Interviewer: The target is a bacterial DUF2000 family protein, with this sequence: MKCVILINEELPLGLIANTSAVLAMSIGKKYDHLIGCDVEDQDGVIHPGITQIPIPLLKGNDELLKTIRTRILNKEVNDVYMIDFCNMAQKSKNYDQYMIRMKATPTEKLSYLGIGLCGPEKAVNKLTGSLPLLR

The starting minibinder has this sequence: HRIPTSEELLELLAKQADELGPQVKRLMAEIDGNASSDEEAEAIGERVYQDAKAENAGIKDPDRREDVFDLMELAKVLALDVFRKKRAQ

This is the structural model for those sequences.
Amino acid sequence: MKCVILINEELPLGLIANTSAVLAMSIGKKYDHLIGCDVEDQDGVIHPGITQIPIPLLKGNDELLKTIRTRILNKEVNDVYMIDFCNMAQKSKNYDQYMIRMKATPTEKLSYLGIGLCGPEKAVNKLTGSLPLLR
Amino acid sequence: HRIPTSEELLELLAKQADELGPQVKRLMAEIDGNASSDEEAEAIGERVYQDAKAENAGIKDPDRREDVFDLMELAKVLALDVFRKKRAQ
């Protein structure tokens, strides 16, 4: 199991952070077993479990994100979960607006701030293996 | 959760208490009452959309004004989808 987040590197820091958090929430819901057990520190304080695997953020741009998304939809790899955060999500003030905006917008007019990918390591590496970390 | 249909999303817009609700109801009523073909529905939808923009051009906040215009245009797209699907049955 490998999970990565691809982010449009040109986004301001606040949008990078928010986009990553939104995508990670959906990954965590889909693969709730990635969350480890609660842990106890030396003073006996309990800390809720966190992800058991790293979720690296990789550099992308809108064109690359569209290309990778299209490759997954065209089934060039199998068993890869994909979650996106697009321009219509960014514009929406609530989830009702998001549903409305997406229903009325053809796929070709969407642009992506980020995508999250989770699946077999070989499949995820085939799509993203050459991409640098976002730094 | 079921994915909402265009009709369900259009009804959600029509029930809003702000400027959008009455305009979306008007859009639905004008198409339902007057269109006999996809071409007529498209013309009516565009006319109601342009009228809604004109009636709301006085909104001073440009972000809110753009949001109202966007949502009316999207409502037009949904209303046309609903009309076309009814005719295909």

All structures here are predicted, and every outcome is computed from them rather than measured.

The first step is L78E, in the binder's fourth helix. How does it fare?

Designer: Predicted binding is weaker. Leu78 rests against the target's Lys103 and Ala104, and with glutamate there, the binder cannot be placed with confidence. An acid near a lysine might look attractive, but this spot probably favors nonpolar contact with the alanine and the lysine's carbon chain.

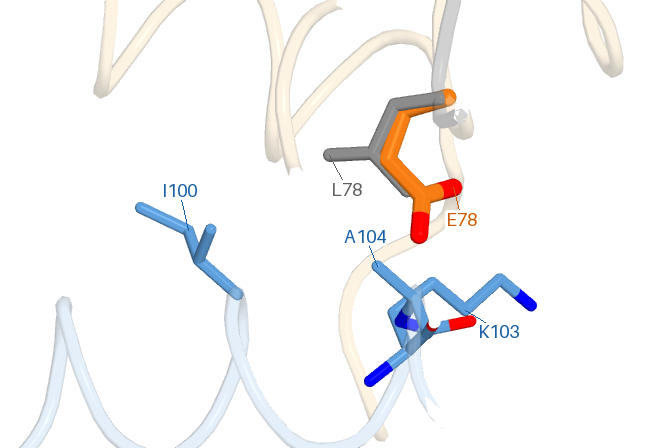
L78E is overlaid on the earlier pose near target Ile100, Lys103 and Ala104, with the old side chain gray, the new one orange and target residues blue. Throughout, dashed lines are the polar contacts of just the one model drawn; the text goes by what most predictions agree on, which may be fewer bonds.

Interviewer: What about V77L, next door?

Designer: It is predicted to be harmless, without a gain. Valine and leucine both touch the target's Ala104, while binder Leu74 loses its contact with that alanine. The longer chain finds no new partner, and valine stays.

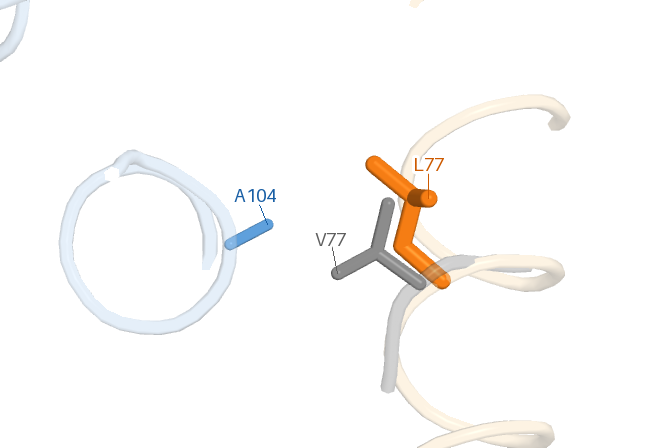
V77L is shown beside target Ala104.

Interviewer: And P4A, in the loop near the binder's amino terminus?

Designer: It scores level with the starting design and is not kept. Pro4 lies against target Met99, whereas alanine only grazes target Lys103. Elsewhere, binder Gln16 gains hydrogen bonds to target Asn94 and Gln97, which may offset the loss.

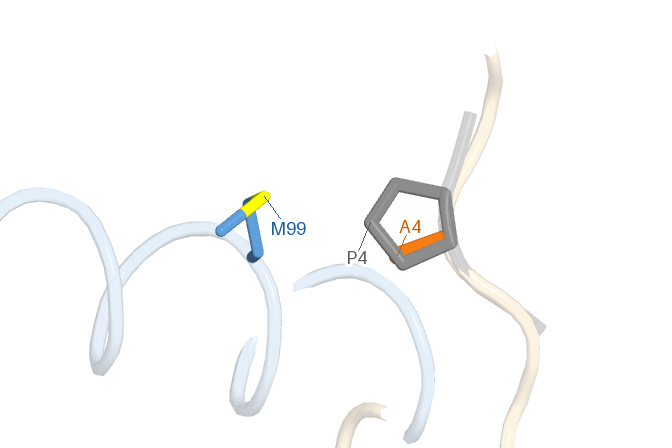
P4A is shown with target Met99.

Interviewer: What does L9K do in the first helix?

Designer: It underperforms in silico. Lysine reaches the same target residues as leucine, Met99, Ile100 and Lys103, but binder Leu74 and Leu78 lose touch with target Ala104. A positive charge is probably unwelcome on a largely nonpolar patch that already has a lysine.

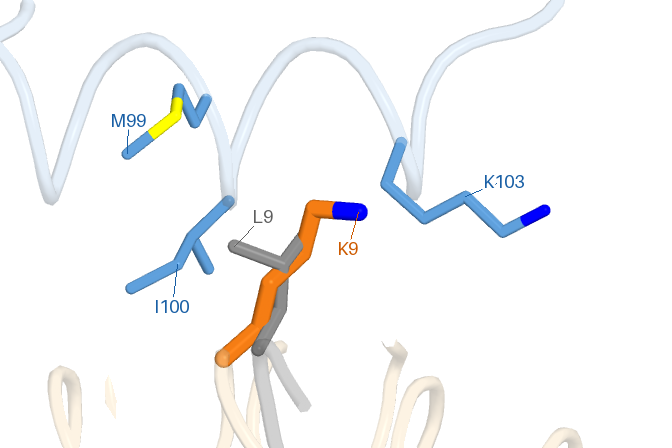
L9K is shown with target Met99, Ile100 and Lys103.

Interviewer: One turn along that helix, how does L13N compare?

Designer: It is predicted to be tolerated, so the starting design remains the current lead. Leu13 sits against target Ile100, which asparagine hardly reaches. Binder Gln16 gains a hydrogen bond to target Gln97 while binder Leu78 leaves target Ala104, and these shifts may balance out.

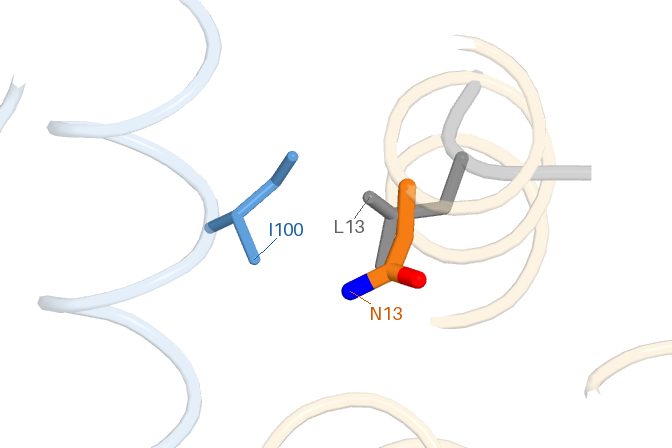
L13N is shown next to target Ile100.

Interviewer: The next step is Q16E, also in the first helix. What happens?

Designer: Predicted binding is stronger, and this becomes the current lead. Gln16 has no consistent partner in the starting design, but glutamate hydrogen bonds to target Asn94 and Gln97 and lies against the latter. A carboxylate is a good hydrogen bond acceptor, which may outweigh the nearby negative charge of target Asp96 and the withdrawal of binder Leu74 and Leu78 from target Ala104. That reading is tentative, since glutamine makes similar bonds in the P4A variant with no net gain.

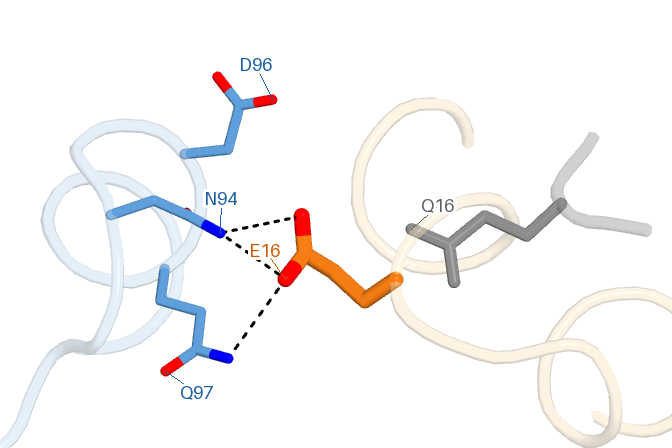
Q16E is shown with target Asn94, Asp96 and Gln97, the old binder overlaid on the new pose.

Interviewer: On that background, what comes of L13I?

Designer: Predicted binding is essentially unchanged, and leucine stays. Both isomers contact target Ile100. Around them, binder Glu16 trades its hydrogen bond to target Gln97 for contact with target Asp96, binder Asp67 bonds to that glutamine instead, and binder Leu78 returns to target Ala104.

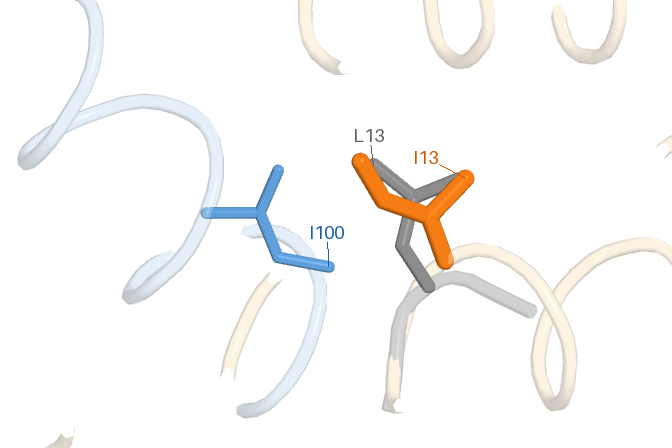
L13I is shown against target Ile100.

Interviewer: Back in the fourth helix, what about D70L?

Designer: It is predicted to be severely damaging. Asp70 forms salt bridges with target Lys91 and Arg101, and the leucine variant has no reliable placement on the target. Leucine is similar in shape but uncharged, so the lost pairing with those basic residues is the likely cause.

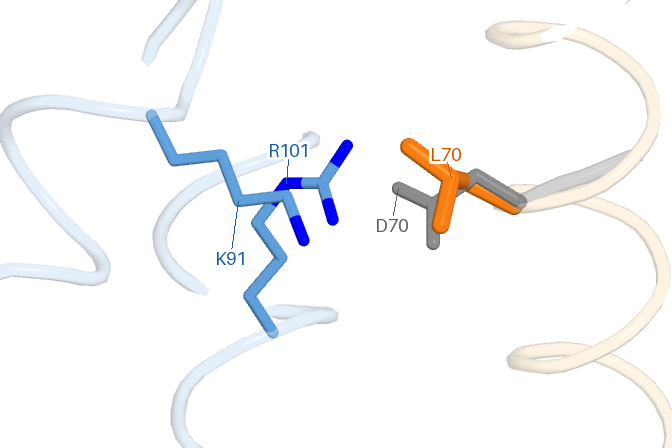
D70L is overlaid on the earlier pose beside target Lys91 and Arg101.

Interviewer: A turn further on, how does L74S do?

Designer: It outperforms the current lead in silico and is carried forward with Q16E. Leu74 presses on target Ile100 and Arg101, while serine only brushes them and Ala104. However, target Arg101 now forms a salt bridge with binder Asp67 and meets binder Leu71, and binder Leu78 regains target Ala104. The smaller side chain may give its neighbors room to settle.

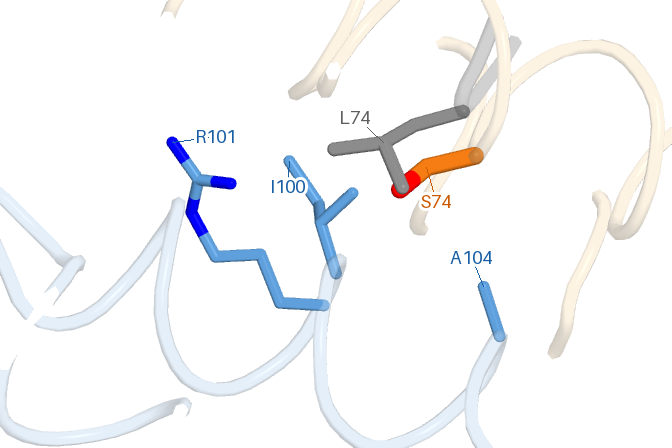
L74S is shown with target Ile100, Arg101 and Ala104.

Interviewer: What is the outcome of D70Y?

Designer: It scores far below the current lead. Tyrosine leans on target Met88 and Arg101, but the aspartate's salt bridges are gone, and binder Glu16 loses its hold on target Asn94 and Gln97. Together with D70L, this suggests that added surface contact cannot replace the negative charge.

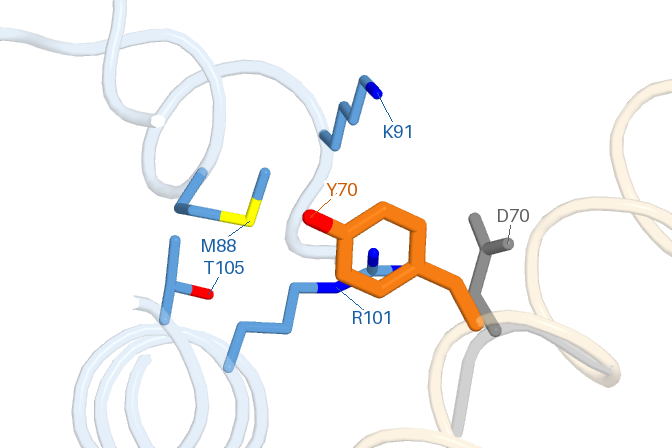
D70Y is shown among target Met88, Lys91, Arg101 and Thr105.

Interviewer: And the same side chain further along the helix, V77Y?

Designer: That edit is predicted to be harmless but is not adopted. Tyrosine touches target Ala104 just as valine does, while binder Leu78 loses that contact. The position seems to have room for a ring without rewarding it.

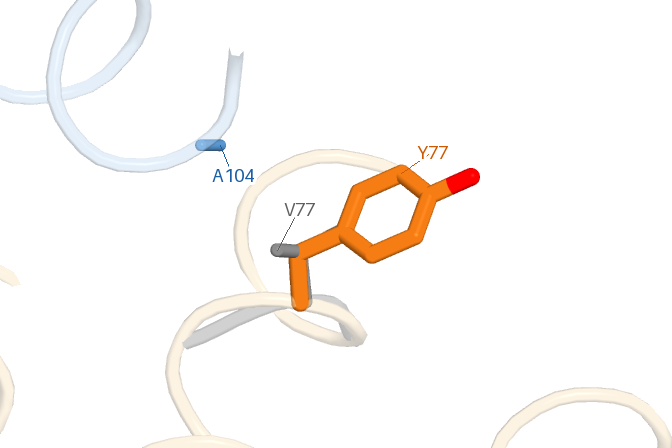
V77Y is shown beside target Ala104.

Interviewer: Returning to the first helix, how does L9R fare?

Designer: Predicted binding is much weaker. Where leucine nestles against target Met99, Ile100 and Lys103, arginine leaves the complex without a trustworthy arrangement. As with lysine, the likely trouble is a long, positively charged side chain on a surface that suits hydrocarbon.

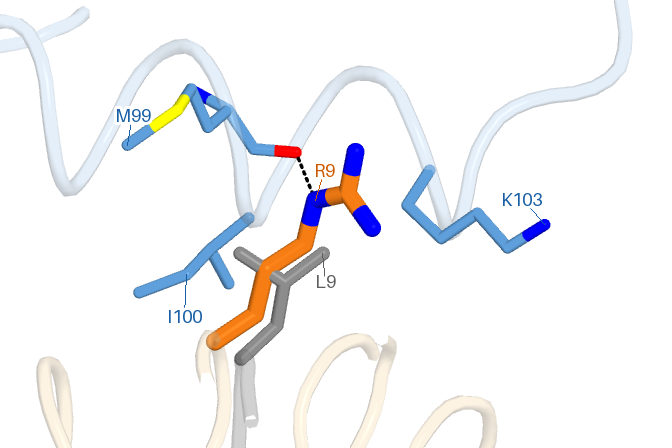
L9R is shown with target Met99, Ile100 and Lys103.

Interviewer: What does V77I bring?

Designer: It scores about even with the current lead, so valine remains. Isoleucine keeps the contact with target Ala104. Binder Leu12 and Glu16 move off target Asp96, and Glu16 loses its hydrogen bond to target Asn94, so some contact and some repulsion disappear together.

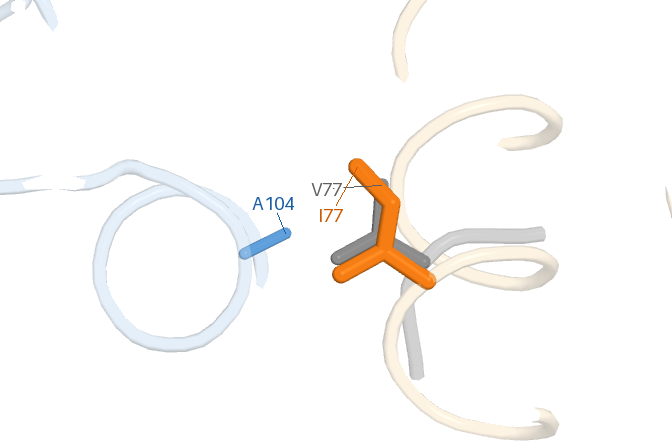
V77I is shown next to target Ala104.

Interviewer: How about L13H, in the first helix?

Designer: It is predicted to be harmful. Histidine still meets target Ile100, but binder Glu16 disengages from target Asn94 and Gln97. Polarity alone is an unlikely cause, because asparagine is tolerated here. The rigid ring may instead shift how this helix sits.

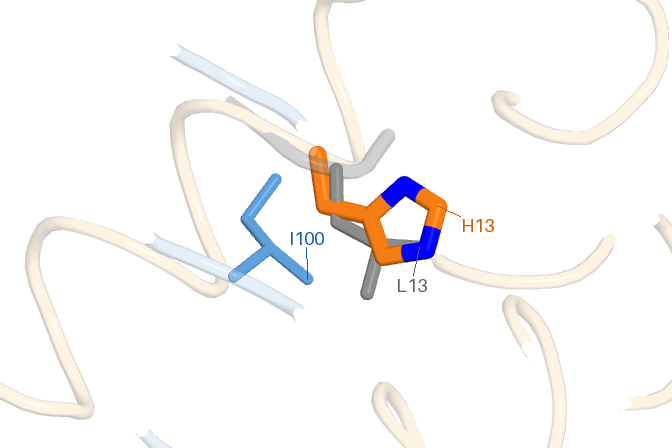
L13H is shown against target Ile100.

Interviewer: The next step is E16V. Where does it land?

Designer: Predicted binding holds about steady, and glutamate is retained. Valine gives up the hydrogen bonds to target Asn94 and Gln97 and only skims target Asp96. It also removes a negative charge from beside that aspartate, which may compensate. Those bonds appear dispensable in this background.

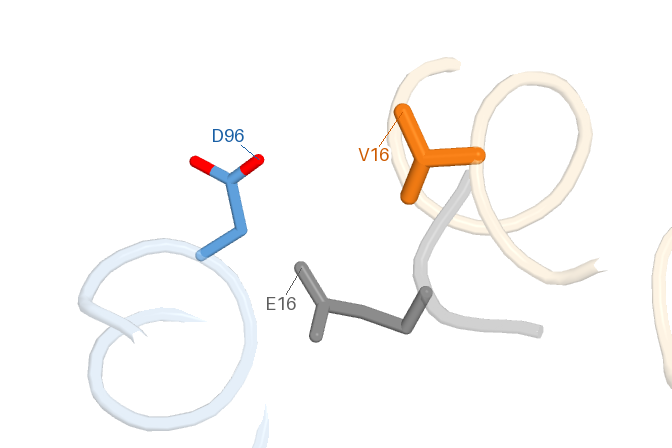
E16V is shown near target Asp96, the old binder overlaid on the new pose.

Interviewer: What follows from L71E, in the fourth helix?

Designer: It underperforms the current lead in silico. Leu71 lies along target Arg101, whereas glutamate contacts and hydrogen bonds to target Gln97 instead of pairing with the arginine. Binder Glu16 loses its bonds to target Asn94 and Gln97. The acids may compete for the glutamine, and giving up leucine's nonpolar contact may be costly too.

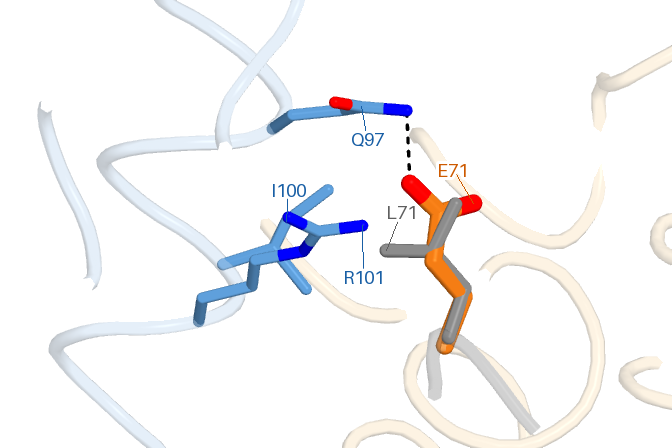
L71E is shown with target Gln97, Ile100 and Arg101.

Interviewer: And D67E, one turn earlier?

Designer: It is predicted to be advantageous and joins the current lead. Asp67 forms salt bridges with target Lys93 and Arg101. Glutamate lets go of the arginine but keeps the bridge to Lys93, rests against that lysine and hydrogen bonds to target Gln97. With the charge unchanged, the extra reach probably gives a better fit to this loop and the adjoining helix.

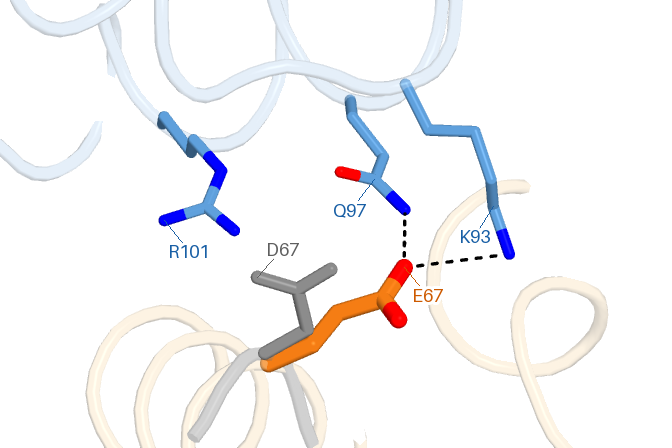
D67E is shown with target Lys93, Gln97 and Arg101.

Interviewer: What does a charge reversal, E16K, do?

Designer: It performs on a par with the current lead in silico and is not kept. Lysine finds no lasting partner, so the bonds to target Asn94 and Gln97 vanish, and binder Leu12 loses contact with target Asp96. Relief of repulsion with that aspartate may again compensate. The contacts do not fully explain why glutamate helps earlier yet is replaceable now.

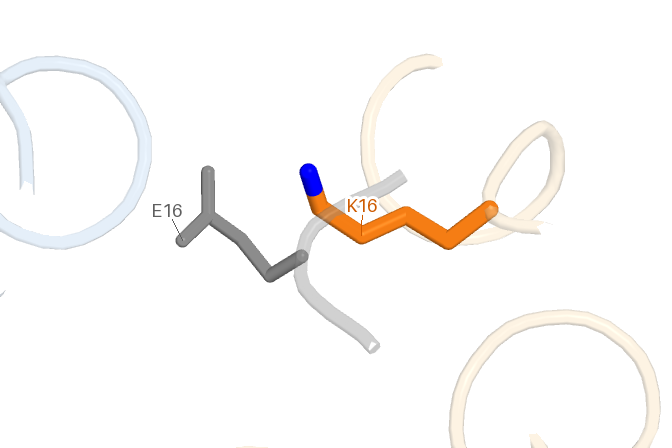
E16K is shown with the old binder overlaid on the new pose and no target residue near enough to draw.

Interviewer: Which design is best overall?

Designer: The one carrying Q16E, L74S and D67E. Its predicted binding is far stronger than the starting design's, and its interface is modelled with confidence.

Its sequence is: HRIPTSEELLELLAKEADELGPQVKRLMAEIDGNASSDEEAEAIGERVYQDAKAENAGIKDPDRREEVFDLMESAKVLALDVFRKKRAQ

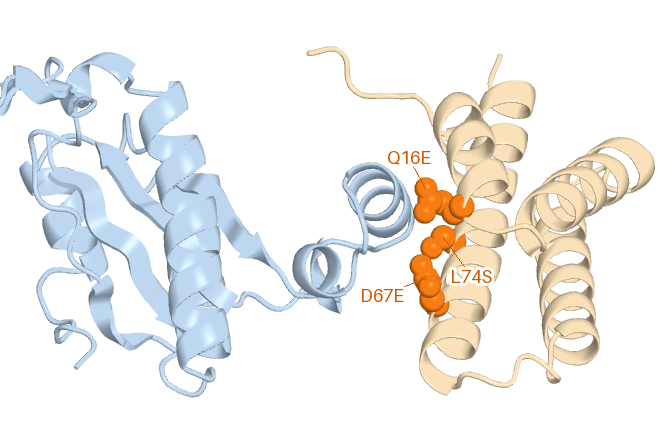
The whole final complex is shown with the target pale blue, the binder pale orange and the side chains from Q16E, L74S and D67E as orange spheres.

Interviewer: So what does this target want from a binder?

Designer: The predictions favor acidic side chains facing the target's basic residues, alongside nonpolar ones on its helix. Binder Asp70 pairs with target Lys91 and Arg101, and both uncharged replacements are predicted to be very damaging. At binder position 67, facing target Lys93 and Gln97, the longer acid is preferred.

Leucine is favored at binder position 9, against target Met99, Ile100 and Lys103, and at position 78, against that same lysine. It is also favored over glutamate at position 71, which meets target Gln97 in the final design. At binder position 74, a small serine does better than leucine, even though it hardly touches the target.

Other binder positions are more forgiving. Position 77 accepts several larger side chains, position 4 accepts alanine, and position 13 accepts isoleucine or asparagine. Glutamate at 16 improves on glutamine, but valine and lysine match it in later designs. What the predictions advise against in the binder is removing the charge at 70, adding a positive charge at 9, placing glutamate at 71 or 78, or putting histidine at 13.